The target is an MliC family protein from Alteromonadales, possibly a single domain of it, and the binder is a 78-residue minibinder with three helices. All structures and outcomes here are predictions, with no measured affinities behind them.

Target sequence: MKNTLIGILCGFSVLSCTSNVDDINTSKATKNTTFSCGEGGIVKAFYSVDGSQVALDVKLPMEQVDVKNVRLDQAISGSGARYINKEDRDVKYQWHTKADFALLDINPTSGKTISVSCSLN

Starting design: SLEEAVIAAAKALAERMMAYLEKNASEELKERFWDEKSGIVLDFPMEGGGEDPEKRRRFFSRILRAFASIVREARERQ

Structure prediction before any mutation:
Amino acid sequence: MKNTLIGILCGFSVLSCTSNVDDINTSKATKNTTFSCGEGGIVKAFYSVDGSQVALDVKLPMEQVDVKNVRLDQAISGSGARYINKEDRDVKYQWHTKADFALLDINPTSGKTISVSCSLN
Amino acid sequence: SLEEAVIAAAKALAERMMAYLEKNASEELKERFWDEKSGIVLDFPMEGGGEDPEKRRRFFSRILRAFASIVREARERQ
């Protein structure tokens, strides 16, 4: 723990966090929470207002997965936004998004791990 | 496509790595690897990696290095 708190260059963060016209021009992300996951797969993501939780509706025909309202909590991530339900002892979910791309991992305690790559729209 | 095949191969490798960590690492270390691996997998198509042999090589190298780092930490904690 060093005493460089003030020098953390808050200015860069503010500039990086400008919710300017560019964010508005990429409005597809917020309005279209639907992701295409190939082979007819679809994930719909419904985020809480503060971004701390997401509910997923997951339909992956090729993997025979059709579940609704999978609730996940935001987890610490080195990049993008990451949500997990690590308290669920039967099946572990990870929903990890960066820009227009996402990865859905479903890891049951027994049986096959599912990992699908998804993109917005 | 080649990009899809490379990603699929990486996912298969990562599954084996996760199976090892399930037996040999704490939940915290497993979760850190899971986060790091999924970030690497997401970066690959964003960087247009599928058509560039050097990017494909670096992709697997990043996954292997992430795994090795976690394994080293797991062994040090024993």

The binder lays its second helix across the target's strands and neighbouring loops. At one end, binder E27, E31 and W34 meet target K92, R82, Q94 and D105. In the middle, binder D35 hydrogen-bonds to the target's S77–G78 loop, and S38 to Q94 and H96. Farther along, binder L42, P45 and M46 gather around target F101. From the first helix, K11 reaches target S115 and S117. Each mutant is compared with its parent, the best design up to that point.

What happens with A10→G + P45→M, in the first and second helices?

The mutant scores above the starting design, and both edits are kept. Position 10 has no steady target contact either way. M45 retains the proline's packing on target F101 and also reaches S117, while binder D35 gains a salt bridge to target R82 and binder L42 loses touch with L103. A longer, flexible side chain plausibly suits this surface, though neither edit is tested alone.

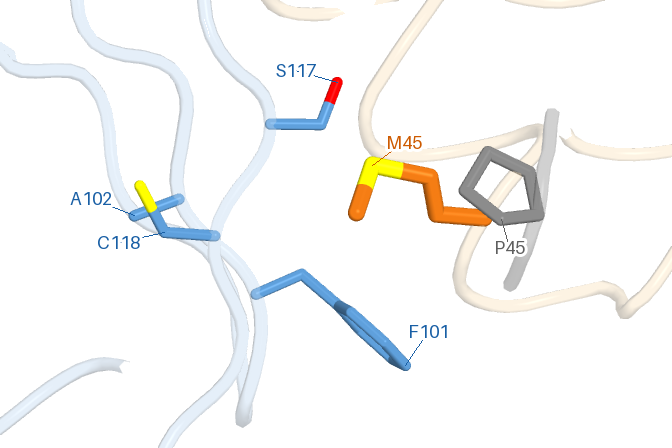
P45→M beside target F101 and S117, with the old side chain gray, the new one orange and target residues blue, as in the other close-ups. Each close-up shows one of several predicted models, with close polar atoms joined by dashes; some don't hold up in repeat predictions, and the text doesn't count them.

How does the second helix take K37→P + V41→F?

Predicted affinity is lower. Binder K37 gives up its salt bridge to target D105, and F41 extends the valine's contact with L103 to target I8 and S117. The pose shifts, costing binder K11, E27 and S38 polar contacts. Proline may distort the helix, or the ring may be too bulky.

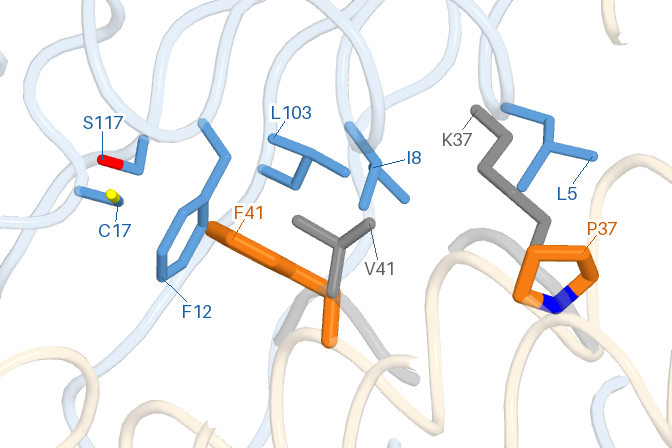
K37→P + V41→F near target I8, L103 and S117, with the old binder laid onto the new pose.

What does E31→I do, earlier in that helix?

It scores far below the parent, and no reliable binding pose emerges. In the parent, E31 only grazes target R82 and I84, so its contacts hardly explain the drop. An acid near the arginine may help even without a steady salt bridge.

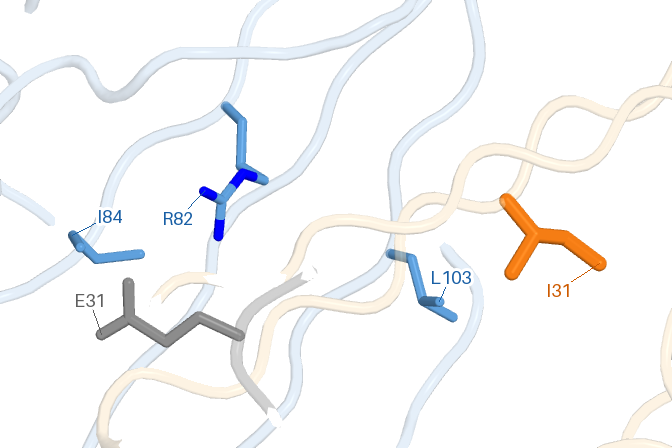
E31→I near target R82 and I84, with the mutant laid onto the parent's pose.

And S38→Q, in the middle of the interface?

This mutant is far inferior by the score. The serine hydrogen-bonds to target Q94 and rests on H96, whereas glutamine lies against H96 and L103 without that bond. The binder shifts, and its K11 loses hold of target S115 and S117. There is probably room for only a short side chain here.

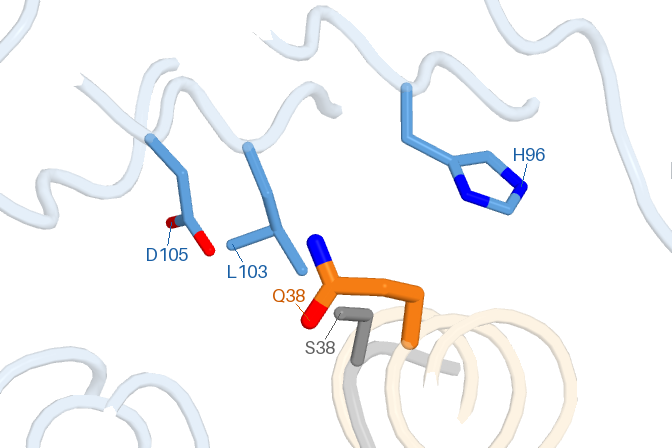
S38→Q near target H96 and L103, with the old binder laid onto the new pose.

What comes of E73→A, in the third helix?

It scores above the parent and is carried forward. Neither residue steadily touches the target, so contacts offer no explanation. Alanine's preference for helices may steady the binder's own fold.

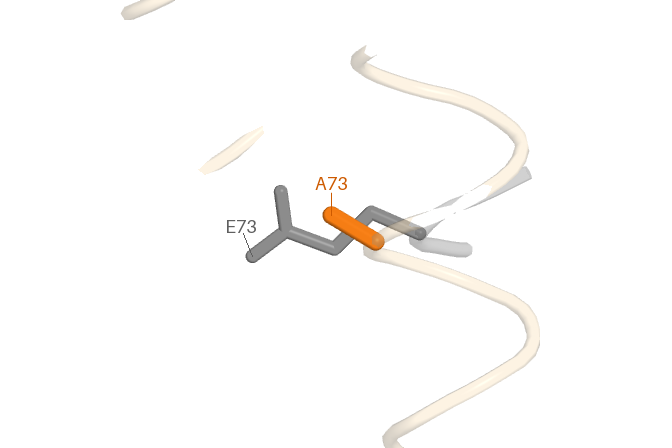
E73→A, with no target residue close enough to draw.

How does K11→R + L42→N fare?

Predicted affinity is far lower, and the model cannot place the binder with confidence. In the parent, K11 hydrogen-bonds to target S115 and S117, while L42 nestles among target H96, T97, K98, F101 and A102. Polar asparagine seems a poor fit for that pocket, but the bulkier arginine could also contribute.

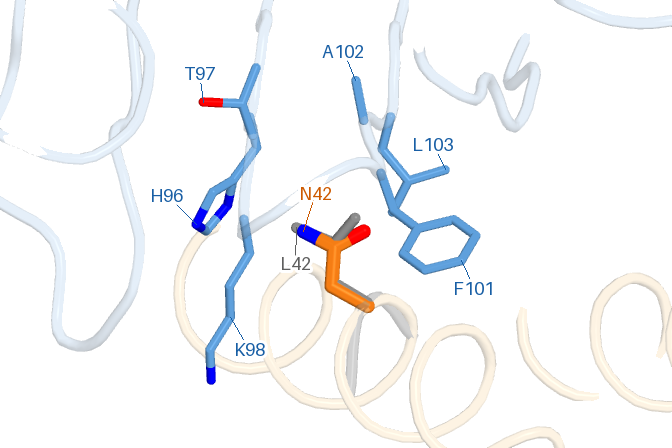
L42→N among target H96, K98, F101 and L103, with the mutant laid onto the parent's pose.

What about E15→Q + M46→I, at the rim of the interface?

The score is about level, and the parent stays. In the first helix, Q15 preserves the hydrogen bond to target T113, though not the packing. In the second, I46 covers target K98, A99 and F101 as methionine does. Both positions appear to tolerate a similar side chain.

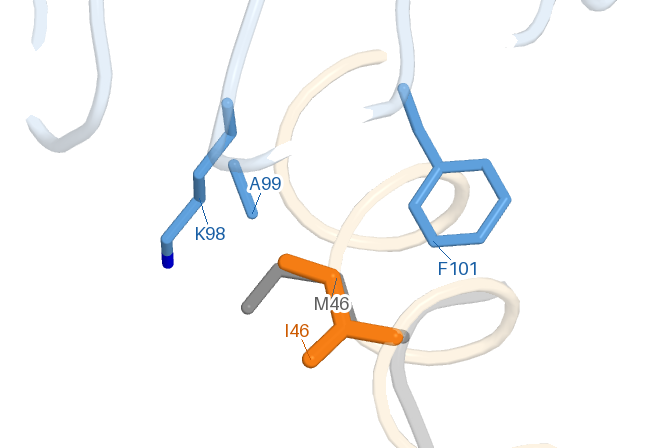
M46→I beside target K98, A99 and F101.

Where does K37→V + D43→P leave the design?

It lands far below the parent in score, without a dependable pose. The edits remove the charges that pair binder K37 with target D105 and binder D43 with target K98. Proline may also kink the second helix, so the loss cannot be pinned on either salt bridge.

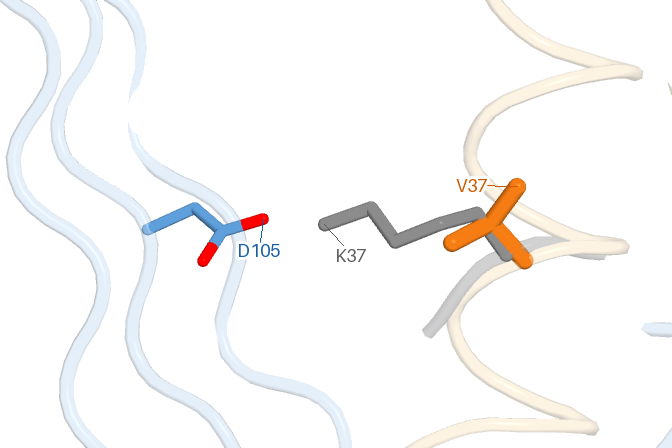
K37→V near target D105, with the mutant laid onto the parent's pose.

What follows from the charge reversal K11→E in the first helix?

The mutant is inferior by the score. Lysine's hydrogen bonds to target S115 and S117 disappear, and glutamate merely brushes target L103. Binder E15 also loses its bond to T113. Being shorter and unable to donate to a backbone carbonyl, glutamate seems ill-equipped to tie this helix to the target strand.

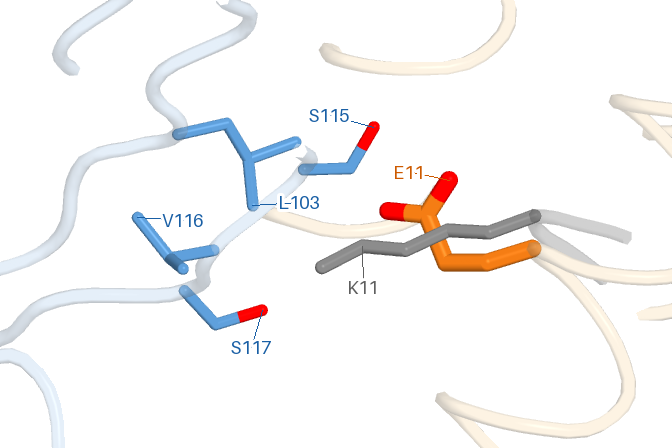
K11→E near target L103, S115 and S117.

How do G39→S + M45→F play out in the second helix?

Together they score far below the parent. Position 39 still just skims target S79 and H96, and position 45 still lies against F101 and S117. The contacts leave the result unexplained, although both edits add bulk close to the target.

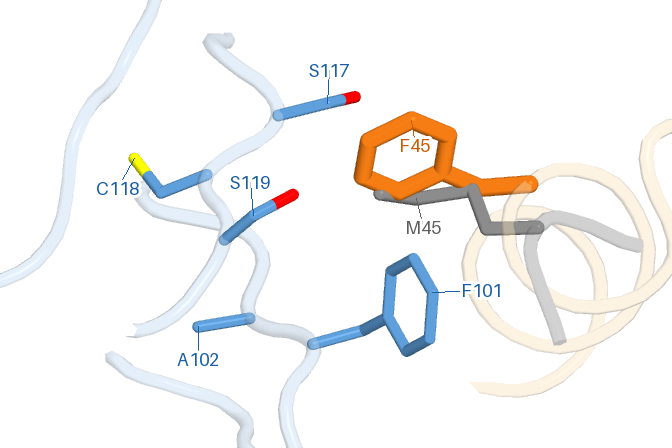
M45→F beside target F101, S117 and C118.

What is the effect of E27→K + D35→N, which replace acids in the second helix?

Predicted affinity falls far below the parent's. K27 loses the salt bridge to target K92. N35 still touches and hydrogen-bonds to target R82, but lacks the aspartate's salt bridge and its bonds to S77 and the G78 backbone. A more positive binder probably suits this basic patch poorly.

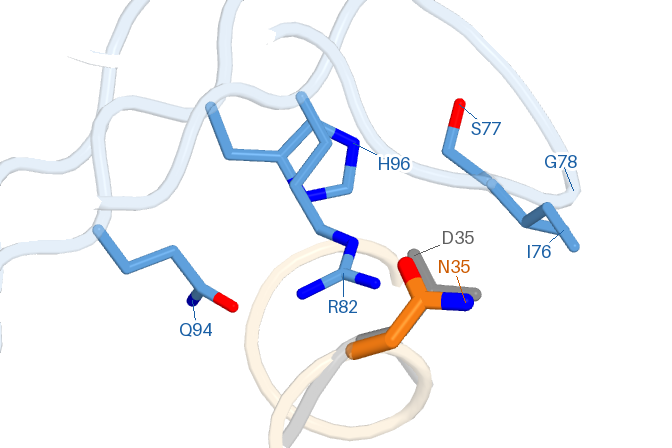
D35→N near target S77, G78 and R82.

What does I7→A bring to the first helix?

It proves far inferior by the score. I7 makes only a glancing contact with target S117, and alanine makes no steady one, while binder K11 loses a hydrogen bond to S115. These changes are small for such a drop, so isoleucine may be supporting the helix or positioning the lysine.

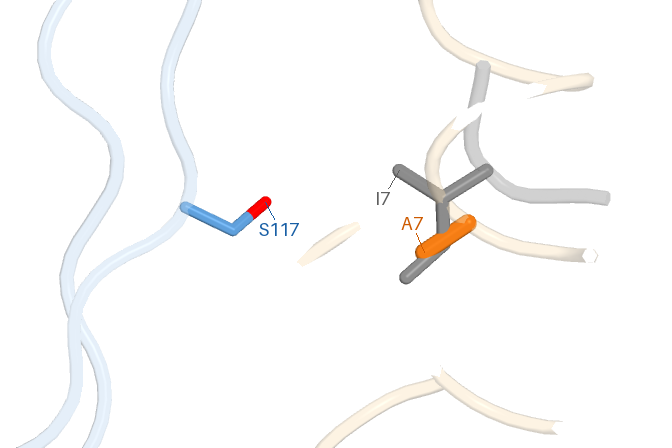
I7→A near target S117.

How does the interface respond to G39→F + L42→M?

The mutant scores far lower and has no trustworthy pose. Binder G39 sits just within reach of target S79 and H96, where a ring could well collide. Methionine may also fill the pocket between target H96 and F101 less snugly than leucine. Either edit could be responsible.

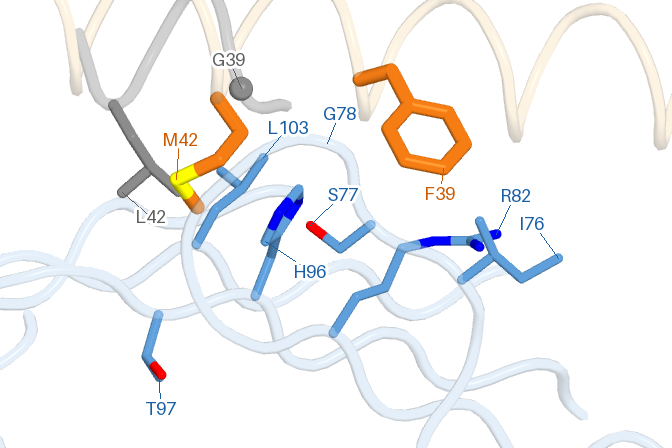
G39→F + L42→M near target S77, H96 and L103, with the mutant overlaid for comparison.

What about K11→N + D35→T, one in each contacting helix?

Predicted affinity is far lower. N11 touches target S115 without the lysine's hydrogen bonds. T35 bonds to target R82 but loses the salt bridge and the grip on S77 and G78. Binder W34 also loses its bond to D105, and a new one from binder E15 to the T113 backbone apparently cannot compensate.

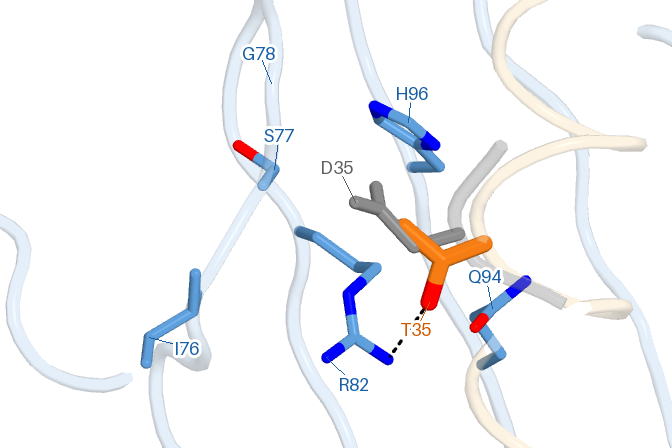
D35→T near target S77, G78 and R82.

What results from W34→A in the second helix?

The mutant is superior by the score and becomes the parent. Tryptophan spreads over target K92, Q94, D105 and N107 and hydrogen-bonds to D105, whereas alanine only grazes Q94. Binder E27 loses its salt bridge to K92 as well. Lost contacts cannot explain a gain, but the large ring may sit awkwardly on this polar surface.

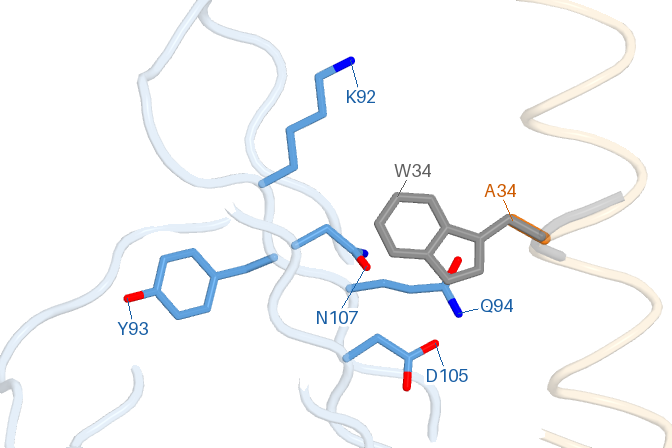
W34→A over target K92, Q94, D105 and N107.

How does D35→L + S38→K turn out, at the centre of that helix?

It scores far below the parent, with no convincing pose. Leucine cannot reproduce the aspartate's polar bonds to target S77, G78 and R82. Lysine, like glutamine earlier, is probably too long for the serine's place against target Q94 and H96. Their shares of the loss cannot be separated.

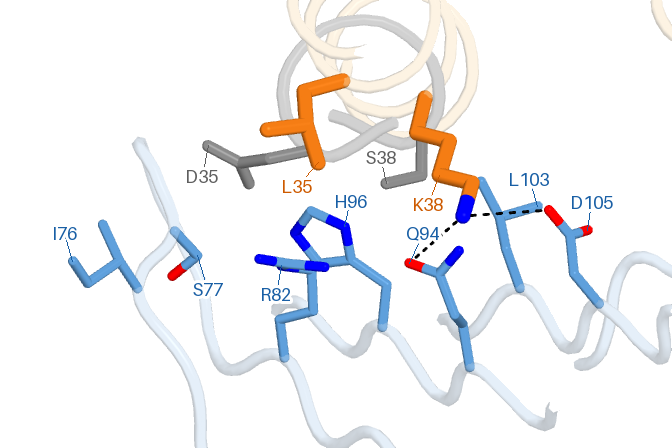
D35→L + S38→K near target S77, R82, Q94 and H96, with the mutant overlaid for comparison.

What does M45→F do on its own?

Predicted affinity is far lower. The ring keeps target F101 and S117 and adds C118, but binder L42 loses contact with target K98 and binder M46 with A99. A rigid ring may lever these neighbours away. This edit could also account for the drop when it was paired with G39→S.

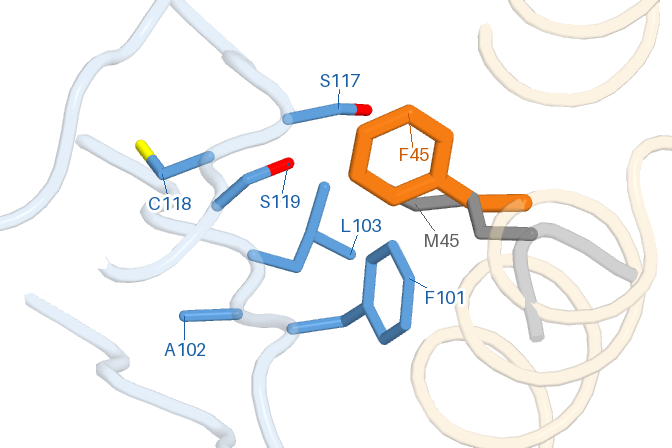
M45→F beside target F101, S117 and C118.

And D35→N by itself?

The mutant is far inferior by the score. Asparagine still rests on target S77 and R82, but the hydrogen bonds to S77 and G78 and the salt bridge to R82 are gone. Binder E27 regains its bridge to K92, yet that does not offset the loss. Since the shape scarcely changes, the carboxylate appears to be what matters.

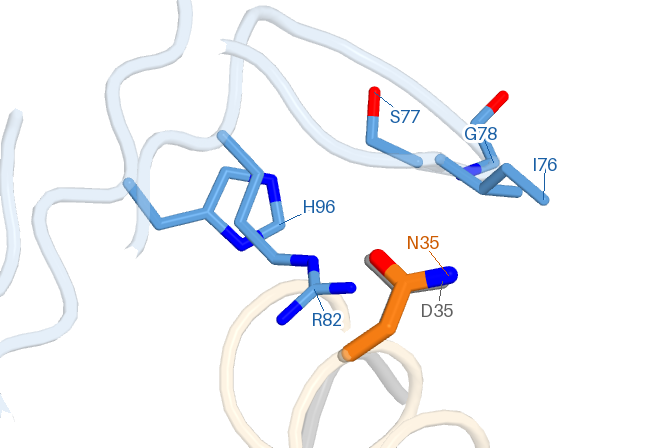
D35→N near target S77, G78 and R82.

What happens with D35→M + L42→F in the second helix?

It scores far below the parent, and its placement on the target is uncertain. Methionine offers no charge to target R82, and phenylalanine may overfill the leucine's pocket between target H96, F101 and L103. The result fits the other replacements at position 35 but does not isolate position 42.

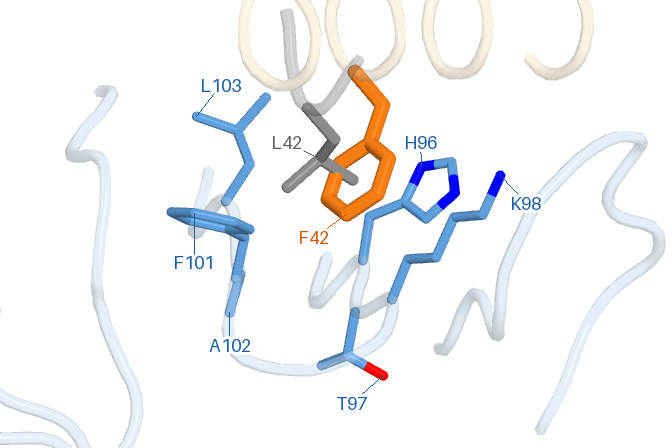
L42→F among target H96, K98, F101 and L103, with the mutant overlaid for comparison.

The best design overall carries A10→G + W34→A + P45→M + E73→A. It scores far above the starting design, and its interface is predicted with confidence.

Final design: SLEEAVIAAGKALAERMMAYLEKNASEELKERFADEKSGIVLDFMMEGGGEDPEKRRRFFSRILRAFASIVRAARERQ

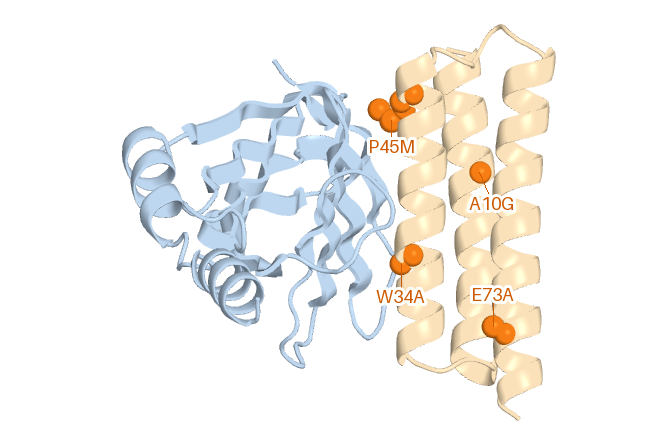
The final complex, with the target pale blue, the binder pale orange and side chains that differ from the start as orange spheres.

For this target, the predictions favor a helix with a polar centre and a hydrophobic end. The centre needs aspartate at binder position 35, engaging target S77, G78 and R82, and a small serine at 38 against Q94 and H96. At the hydrophobic end, they favor leucine at 42 in the pocket by target F101, flexible methionine at 45, and methionine or isoleucine at 46. The first helix does best with lysine at 11, bonding to target S115 and S117, and isoleucine at 7.

Binder E31, K37 and D43 complement target R82, D105 and K98, and V41 covers L103. The evidence for keeping K37, G39, V41, L42 and D43 comes only from paired edits. Away from the interface, alanine is preferred to glutamate at 73.

The predictions weigh against removing the acid at 31 or 35, lengthening 38, placing a ring at 45 and, less certainly, putting proline in the second helix or bulk at 39. They also prefer alanine to tryptophan at 34, so covering more of this target does not necessarily raise predicted affinity.